# Editing a nanobody against a STAS domain-containing protein

The starting design is a 125-residue nanobody modelled against a STAS domain-containing protein.

Target sequence: MTTRELRRVALDGELTIMTAAESKERLLTALPGSGGLRVDLAGVEEIDTAGLQVLLLTRREAESMSLPFELTAPAPGVAAVLALAGLTTAEEQ

Starting nanobody: QVQLQESGGGLVQPGGSLRLSCAASGFTSGFQSMGWFRQAPGKEREFVAASFWGSGLTNYADSVKGRFTISTDNAKNTVYLQMNSLNSGDTAVYYCAARETVLAAFEPPEKWDYWGQGTQVTVSS

Here is the predicted structure of the unmutated complex.
């Protein structure tokens, strides 16, 4: 009975249509074998609808695996967009 | 393809008010940043205010905080800048700017893709 820790993935720069495929690959490949995913958004400088869909898709995939999915440290504008999409953020620990 | 057109500039006495408008067209994204910059003679273009489409969040340069208010009319793709308590330091050409993302770092002019032609605001005693 081993409790795995959340796997931390830091995103930085653009989270947009220009980077969506790369970001999706990084997040989805980090889920298997983990105790869940903590995505650090402190380095995200901009987001568009495609970037938002990557986060929503990753949350759905984590839920299908019964794994937690956390978002941390978004800048205020990014946090506001996440809230509109129903994505909650966690306090940094 | 994104086009921005400012209006509402003019001559005003110190302590007066003006409301600038920026009509936008040609956006293809559901989320964007819109903002106002200004450039006084001999100075670099500086950030004034930003609004993030769809979120209601606004940000202001310290020099205008409490005096200026940015707002949007989503149905008209228009952003406004209400400028109150104007002083001579507010004299500048005011530019509307846009980026088809939600920006976390919005103060540098180089982060913005689209610009209007500018509208002159002159505050004179």
């Amino acid at each position: 009975m081993t409790t795995r820790e959340l796997r931390r993935v830091a995103l930085d720069g653009e989270l947009t249509i220009m980077t969506a495929a790369e970001s999706k690959e990084r997040l989805l490949t980090a889920l298997p074998g983990s105790g869940g995913l903590r995505v650090d958004l402190a380095g995200v400088e901009e987001i568009d609808t495609a970037g938002l869909q990557v986060l929503l898709l990753t949350r759905r995939e984590a839920e299908s695996m019964s794994l937690p999915f956390e978002l941390t440290a978004p800048a205020p504008g990014v946090a506001a967009v996440l809230a509109l999409a129903g994505l909650t953020t966690a306090e940094e620990q | 393809q994104v086009q921005l057109q400012e209006s509402g500039g003019g001559l005003v006495q110190p302590g007066g008010s003006l409301r600038l408008s920026c009509a936008a067209s040609g956006f293809t994204s559901g989320f964007q940043s819109m903002g106002w910059f200004r450039q006084a003679p001999g100075k670099e273009r500086e950030f004034v205010a930003a609004s993030f489409w769809g979120s209601g969040l606004t940000n202001y340069a310290d020099s205008v905080k409490g005096r200026f208010t940015i707002s949007t009319d989503n149905a008209k793709n228009t952003v406004y800048l209400q400028m109150n308590s104007l002083n001579s330091g507010d004299t500048a050409v005011y530019y509307c700017a846009a980026r088809e993302t939600v920006l976390a770092a919005f103060e540098p002019p180089e982060k913005w893709d689209y610009w209007g032609q500018g509208t002159q605001v002159t505050v004179s005693s």

Residues are numbered sequentially along each chain, not by an antibody scheme. The structures and binding effects described here, however plausible, are computed rather than measured.

The binder's CDR3 runs along a target loop, where Val102 and Ala104 form backbone-to-backbone hydrogen bonds with target Ile47 and Glu45, respectively. Target Glu46 takes a salt bridge from binder Arg99, a hydrogen bond from Thr101 and packing from Leu103, while binder Lys111 pairs with target Glu45.

Beside this acidic loop lies a mostly nonpolar helical surface. There, binder Phe31 rests on target Leu52 and Val81, binder Phe52 on Gly77, and binder Leu57 on Pro76 and Ala80. Each mutant is made from the parent, meaning the best design so far, and compared with it.

## 1. T101V

In terms of predicted binding, T101V is a large step backward from the parent. Binder Thr101 packs against target Glu46 and hydrogen-bonds to it. Valine has a similar shape but no hydroxyl, so losing that bond is a plausible cause, although the mutant cannot be placed reliably on the target. Thr101 stays.

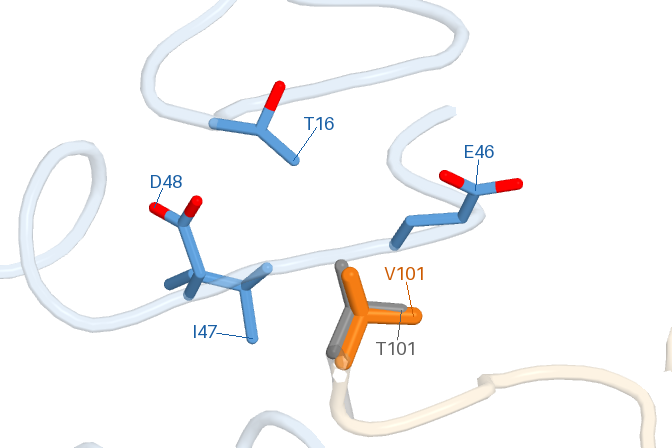
T101V beside target Thr16, Glu46, Ile47 and Asp48, with the old side chain gray, the new one orange and target residues blue. These views use one predicted model apiece and draw its polar contacts as dashes; some don't hold up in repeat predictions, and the text doesn't count them.

## 2. S29G

Given S29G, modelled binding drops. Neither residue at this CDR1 position keeps a steady hold on the target, yet the pose shifts, bringing binder Gln32 against Asp48 and binder Trp53 against Thr49 and Leu52. These new contacts do not explain the drop, which may reflect altered loop conformation. Ser29 is kept.

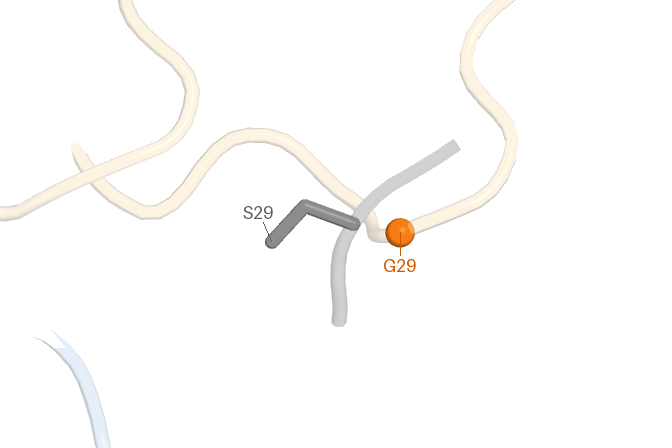
S29G, with the old binder laid onto the new pose and no target residue close enough to draw.

## 3. R99L

R99L leaves predicted affinity about as it is. CDR3 loses a salt bridge to target Glu46, and the leucine finds no lasting partner, while binder Trp53 settles against target Asp48, Thr49 and Leu52. Either the bridge contributes little or the new packing offsets its loss. The parent is unchanged.

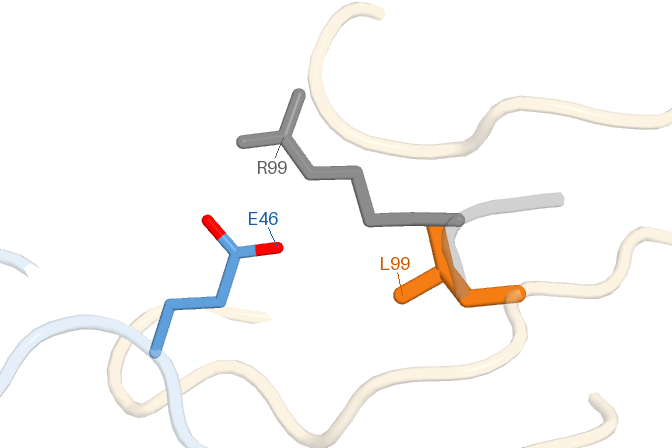
R99L with target Glu46.

## 4. F31L

F31L seems to help binding in the model. This CDR1 side chain keeps its contact with target Val81 and trades Leu52 for Asp48. Leucine remains hydrophobic but is smaller than phenylalanine, and may fit better where the target's loop meets its helices. The mutant becomes the parent.

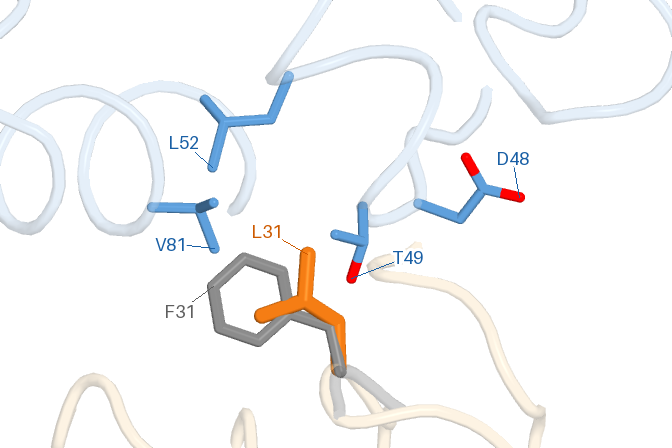
F31L among target Asp48, Thr49, Leu52 and Val81.

## 5. V102L

With V102L in place, the binder is predicted to underperform the parent by a wide margin. Val102 in CDR3 bonds to the backbone of target Ile47 while nestling against Ile47, Gly77 and Val81. The mutant has no dependable pose to inspect, but a longer side chain might crowd this spot and push the backbones apart. Val102 stays.

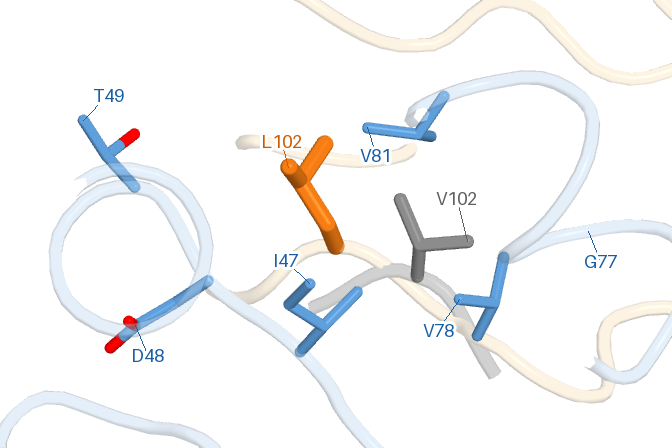
V102L with target Ile47, Asp48, Thr49, Gly77, Val78 and Val81.

## 6. L57Y

If we introduce L57Y, we see tighter predicted binding. In CDR2, leucine contacts target Pro76 and Ala80, whereas tyrosine lies against Pro76 and Gly77. Proline and glycine offer a shallow surface that plausibly suits a flat ring. Elsewhere, binder Leu31 picks up target Leu52, and binder Val102 exchanges Gly77 for Val78. The edit is carried forward with F31L.

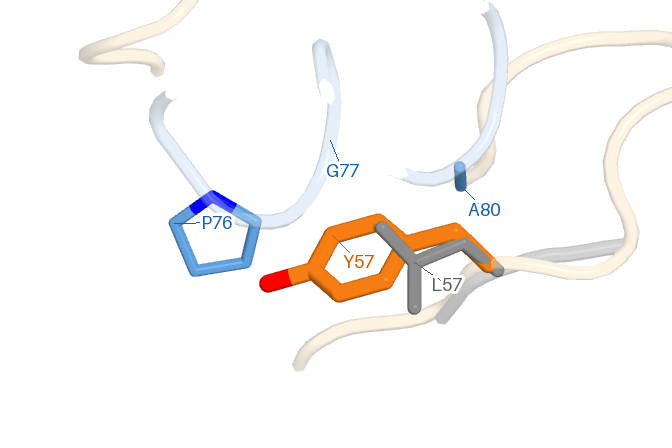
L57Y beside target Pro76, Gly77 and Ala80.

## 7. L31Y

For computed binding, L31Y is a step backward from the parent. Binder Leu31 contacts target Asp48, Leu52 and Val81, and tyrosine retains only the last two. Phenylalanine also lacks the Asp48 contact, which suggests that this site accommodates leucine better than an aromatic ring. Leu31 is retained.

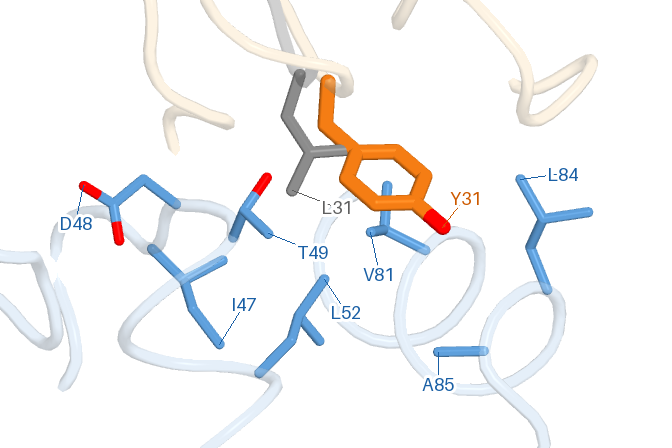
L31Y with surrounding target residues, including Asp48, Leu52, Val81 and Leu84.

## 8. E100L

Predicted binding stays level with E100L. Glutamate and leucine alike only graze target Asp48 from CDR3, so removing a negative charge here seems to gain little. Binder Leu31 swaps target Leu52 for Thr49, and binder Ser55 reaches Val81, with no net benefit. The edit is not kept.

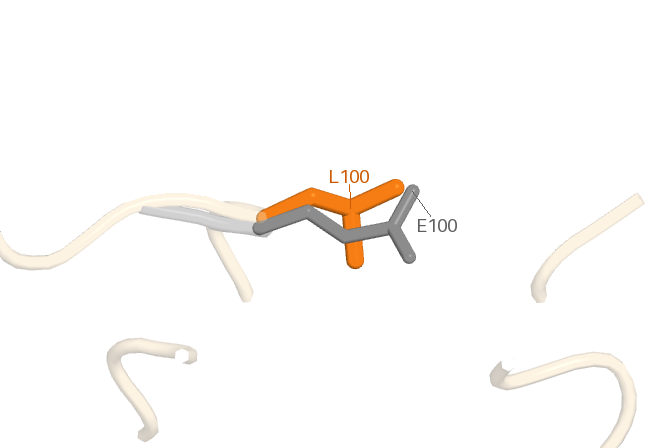
E100L, with no target residue near enough to draw.

## 9. S29V

S29V weakens predicted affinity. Position 29 again has no stable contact with the target, but packing is lost elsewhere: binder Leu31 leaves Val81, Ser55 leaves Ala80, and Leu103 leaves Glu46. Since both glycine and valine fare worse, serine may help shape CDR1. The parent stands.

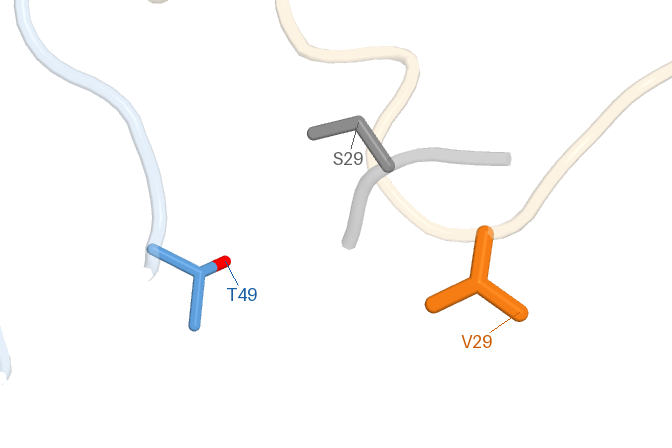
S29V with target Thr49.

## 10. A105G

A105G seems not to matter for modelled binding. This CDR3 residue only brushes target Glu45, with or without its methyl group, so the side chain probably adds little to the interface. Ala105 remains.

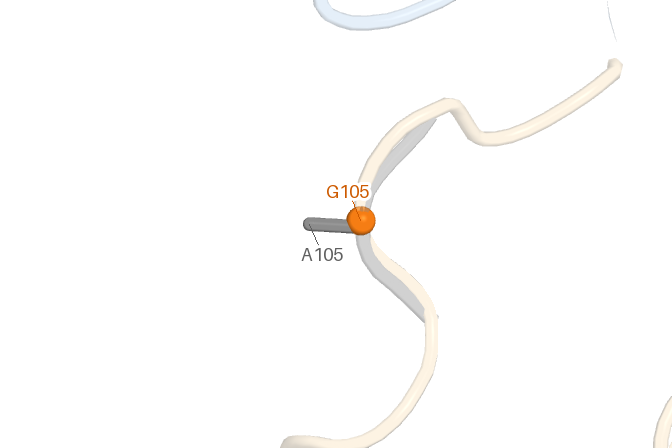
A105G, with no target residue within drawing distance.

## 11. G30Q

With G30Q in place, the binder is expected to match the parent. Gly30 in CDR1 makes only marginal contact with target Thr49, and the longer, polar glutamine engages it no further. The edit is set aside.

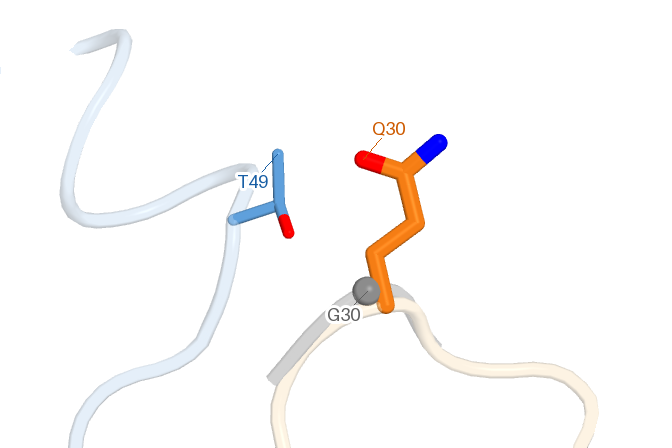
G30Q beside target Thr49.

## 12. F52I

Introducing F52I gives tighter computed binding. In CDR2, binder Phe52 rests on target Gly77, while isoleucine reaches both Gly77 and Val81. Binder Ser55 meanwhile loses its contact with Ala80. A compact, branched side chain may sit more comfortably against this helix than the ring does. F52I joins F31L and L57Y in the parent.

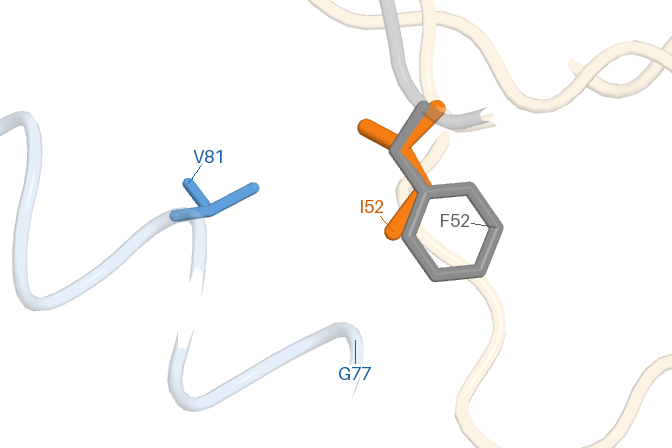
F52I with target Gly77 and Val81.

## 13. I52V

In terms of predicted binding, I52V is neither a gain nor a loss. The shorter valine loses target Gly77 and only skims Val81, and binder Leu31 also parts from Val81. The advantage of isoleucine over phenylalanine may therefore owe more to shedding bulk than to any particular contact. Ile52 stays.

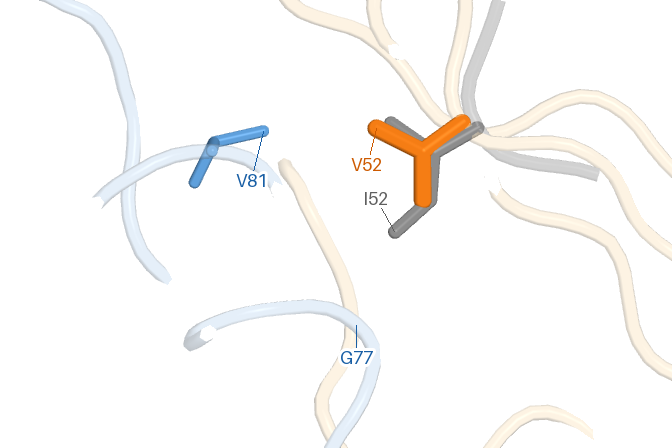
I52V with target Gly77 and Val81.

## 14. T101M

Given T101M, predicted binding drops. Methionine spreads across target Thr16, Glu46 and Asp48, and binder Lys111 gains a salt bridge to Glu46, but threonine's hydrogen bond is gone. The added contacts apparently cannot replace a well-placed hydroxyl facing a carboxylate. The parent keeps Thr101.

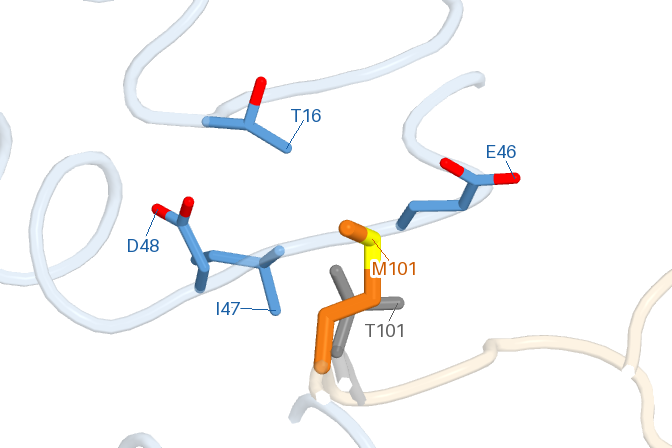
T101M among target Thr16, Glu46, Ile47 and Asp48.

## 15. G30L

G30L leaves modelled affinity essentially unchanged. Like glycine and glutamine, leucine scarcely meets target Thr49, and binder Leu31 loses its packing against Val81 without evident cost. Position 30 appears peripheral, and glycine is retained.

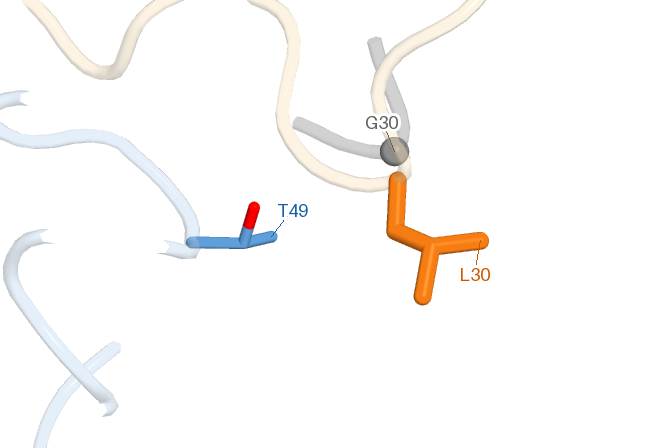
G30L beside target Thr49.

## 16. T101V

On the current parent, T101V seems to hurt predicted binding. This time the mutant can be placed, and valine packs against target Glu46 without hydrogen-bonding to it. Because valine and threonine are so close in shape, the comparison points to the hydroxyl as the useful feature. Thr101 stays.

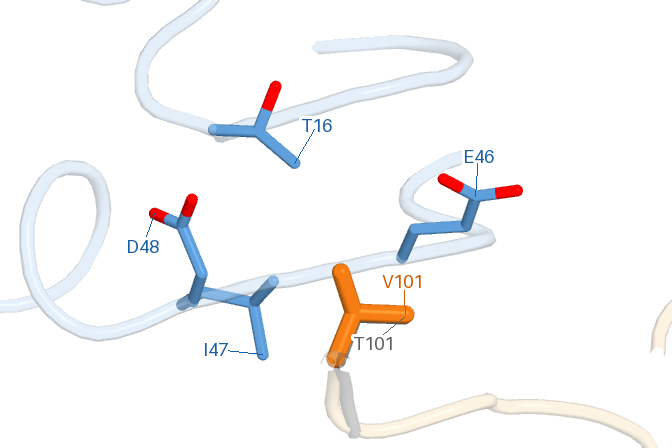
T101V with target Thr16, Glu46, Ile47 and Asp48.

## 17. Y57L

If we introduce Y57L, we see much looser predicted binding. In this parent, binder Tyr57 covers target Pro76, Gly77 and Ala80, and leucine gives up Ala80. Binder Leu31 also loses Val81, and Val102 loses the Val78 contact that arrived with tyrosine. The ring may thus help seat the other loops as well as cover its own patch. Tyr57 is kept.

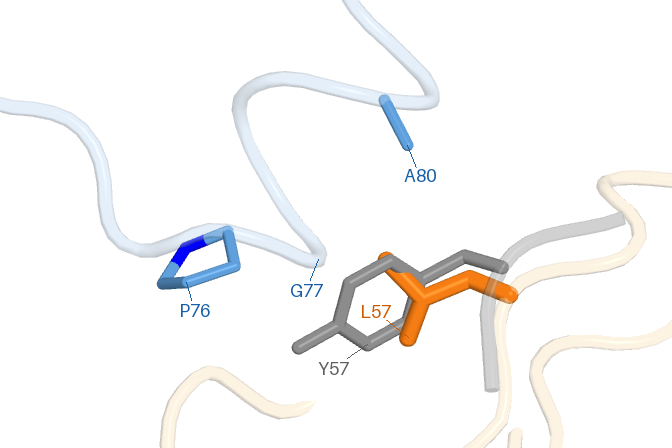
Y57L beside target Pro76, Gly77 and Ala80.

## The resulting design and what the target favors

The best design carries F31L/F52I/L57Y. It is predicted to bind far better than the starting nanobody, and its interface is modelled with confidence.

Final nanobody: QVQLQESGGGLVQPGGSLRLSCAASGFTSGLQSMGWFRQAPGKEREFVAASIWGSGYTNYADSVKGRFTISTDNAKNTVYLQMNSLNSGDTAVYYCAARETVLAAFEPPEKWDYWGQGTQVTVSS

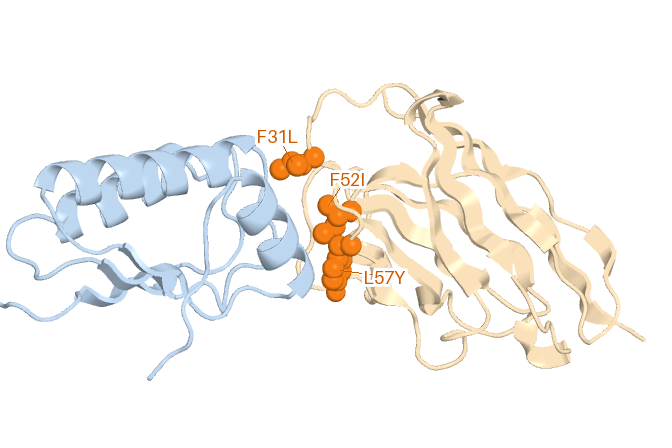
The whole final complex, with the target pale blue, the binder pale orange and the side chains changed by F31L/F52I/L57Y as orange spheres.

Along the target's acidic loop, the predictions favor a CDR3 that pairs backbone to backbone through binder Val102 and Ala104, with a compact valine at 102 and a threonine hydroxyl at 101 for target Glu46. Binder Arg99 and Lys111 supply salt bridges, though Arg99 can give way to leucine and Lys111 is untested.

On the helical surface, they favor leucine at binder position 31, a small branched residue such as isoleucine or valine at 52, and tyrosine at 57 over target Pro76, Gly77 and Ala80. Binder positions 30, 100 and 105 tolerate the edits tried but gain nothing from them.

The predictions argue against aromatic rings at binder positions 31 and 52, leucine at 57 or 102, nonpolar replacements for Thr101, and glycine or valine in place of Ser29, which seems to matter even without a steady contact of its own.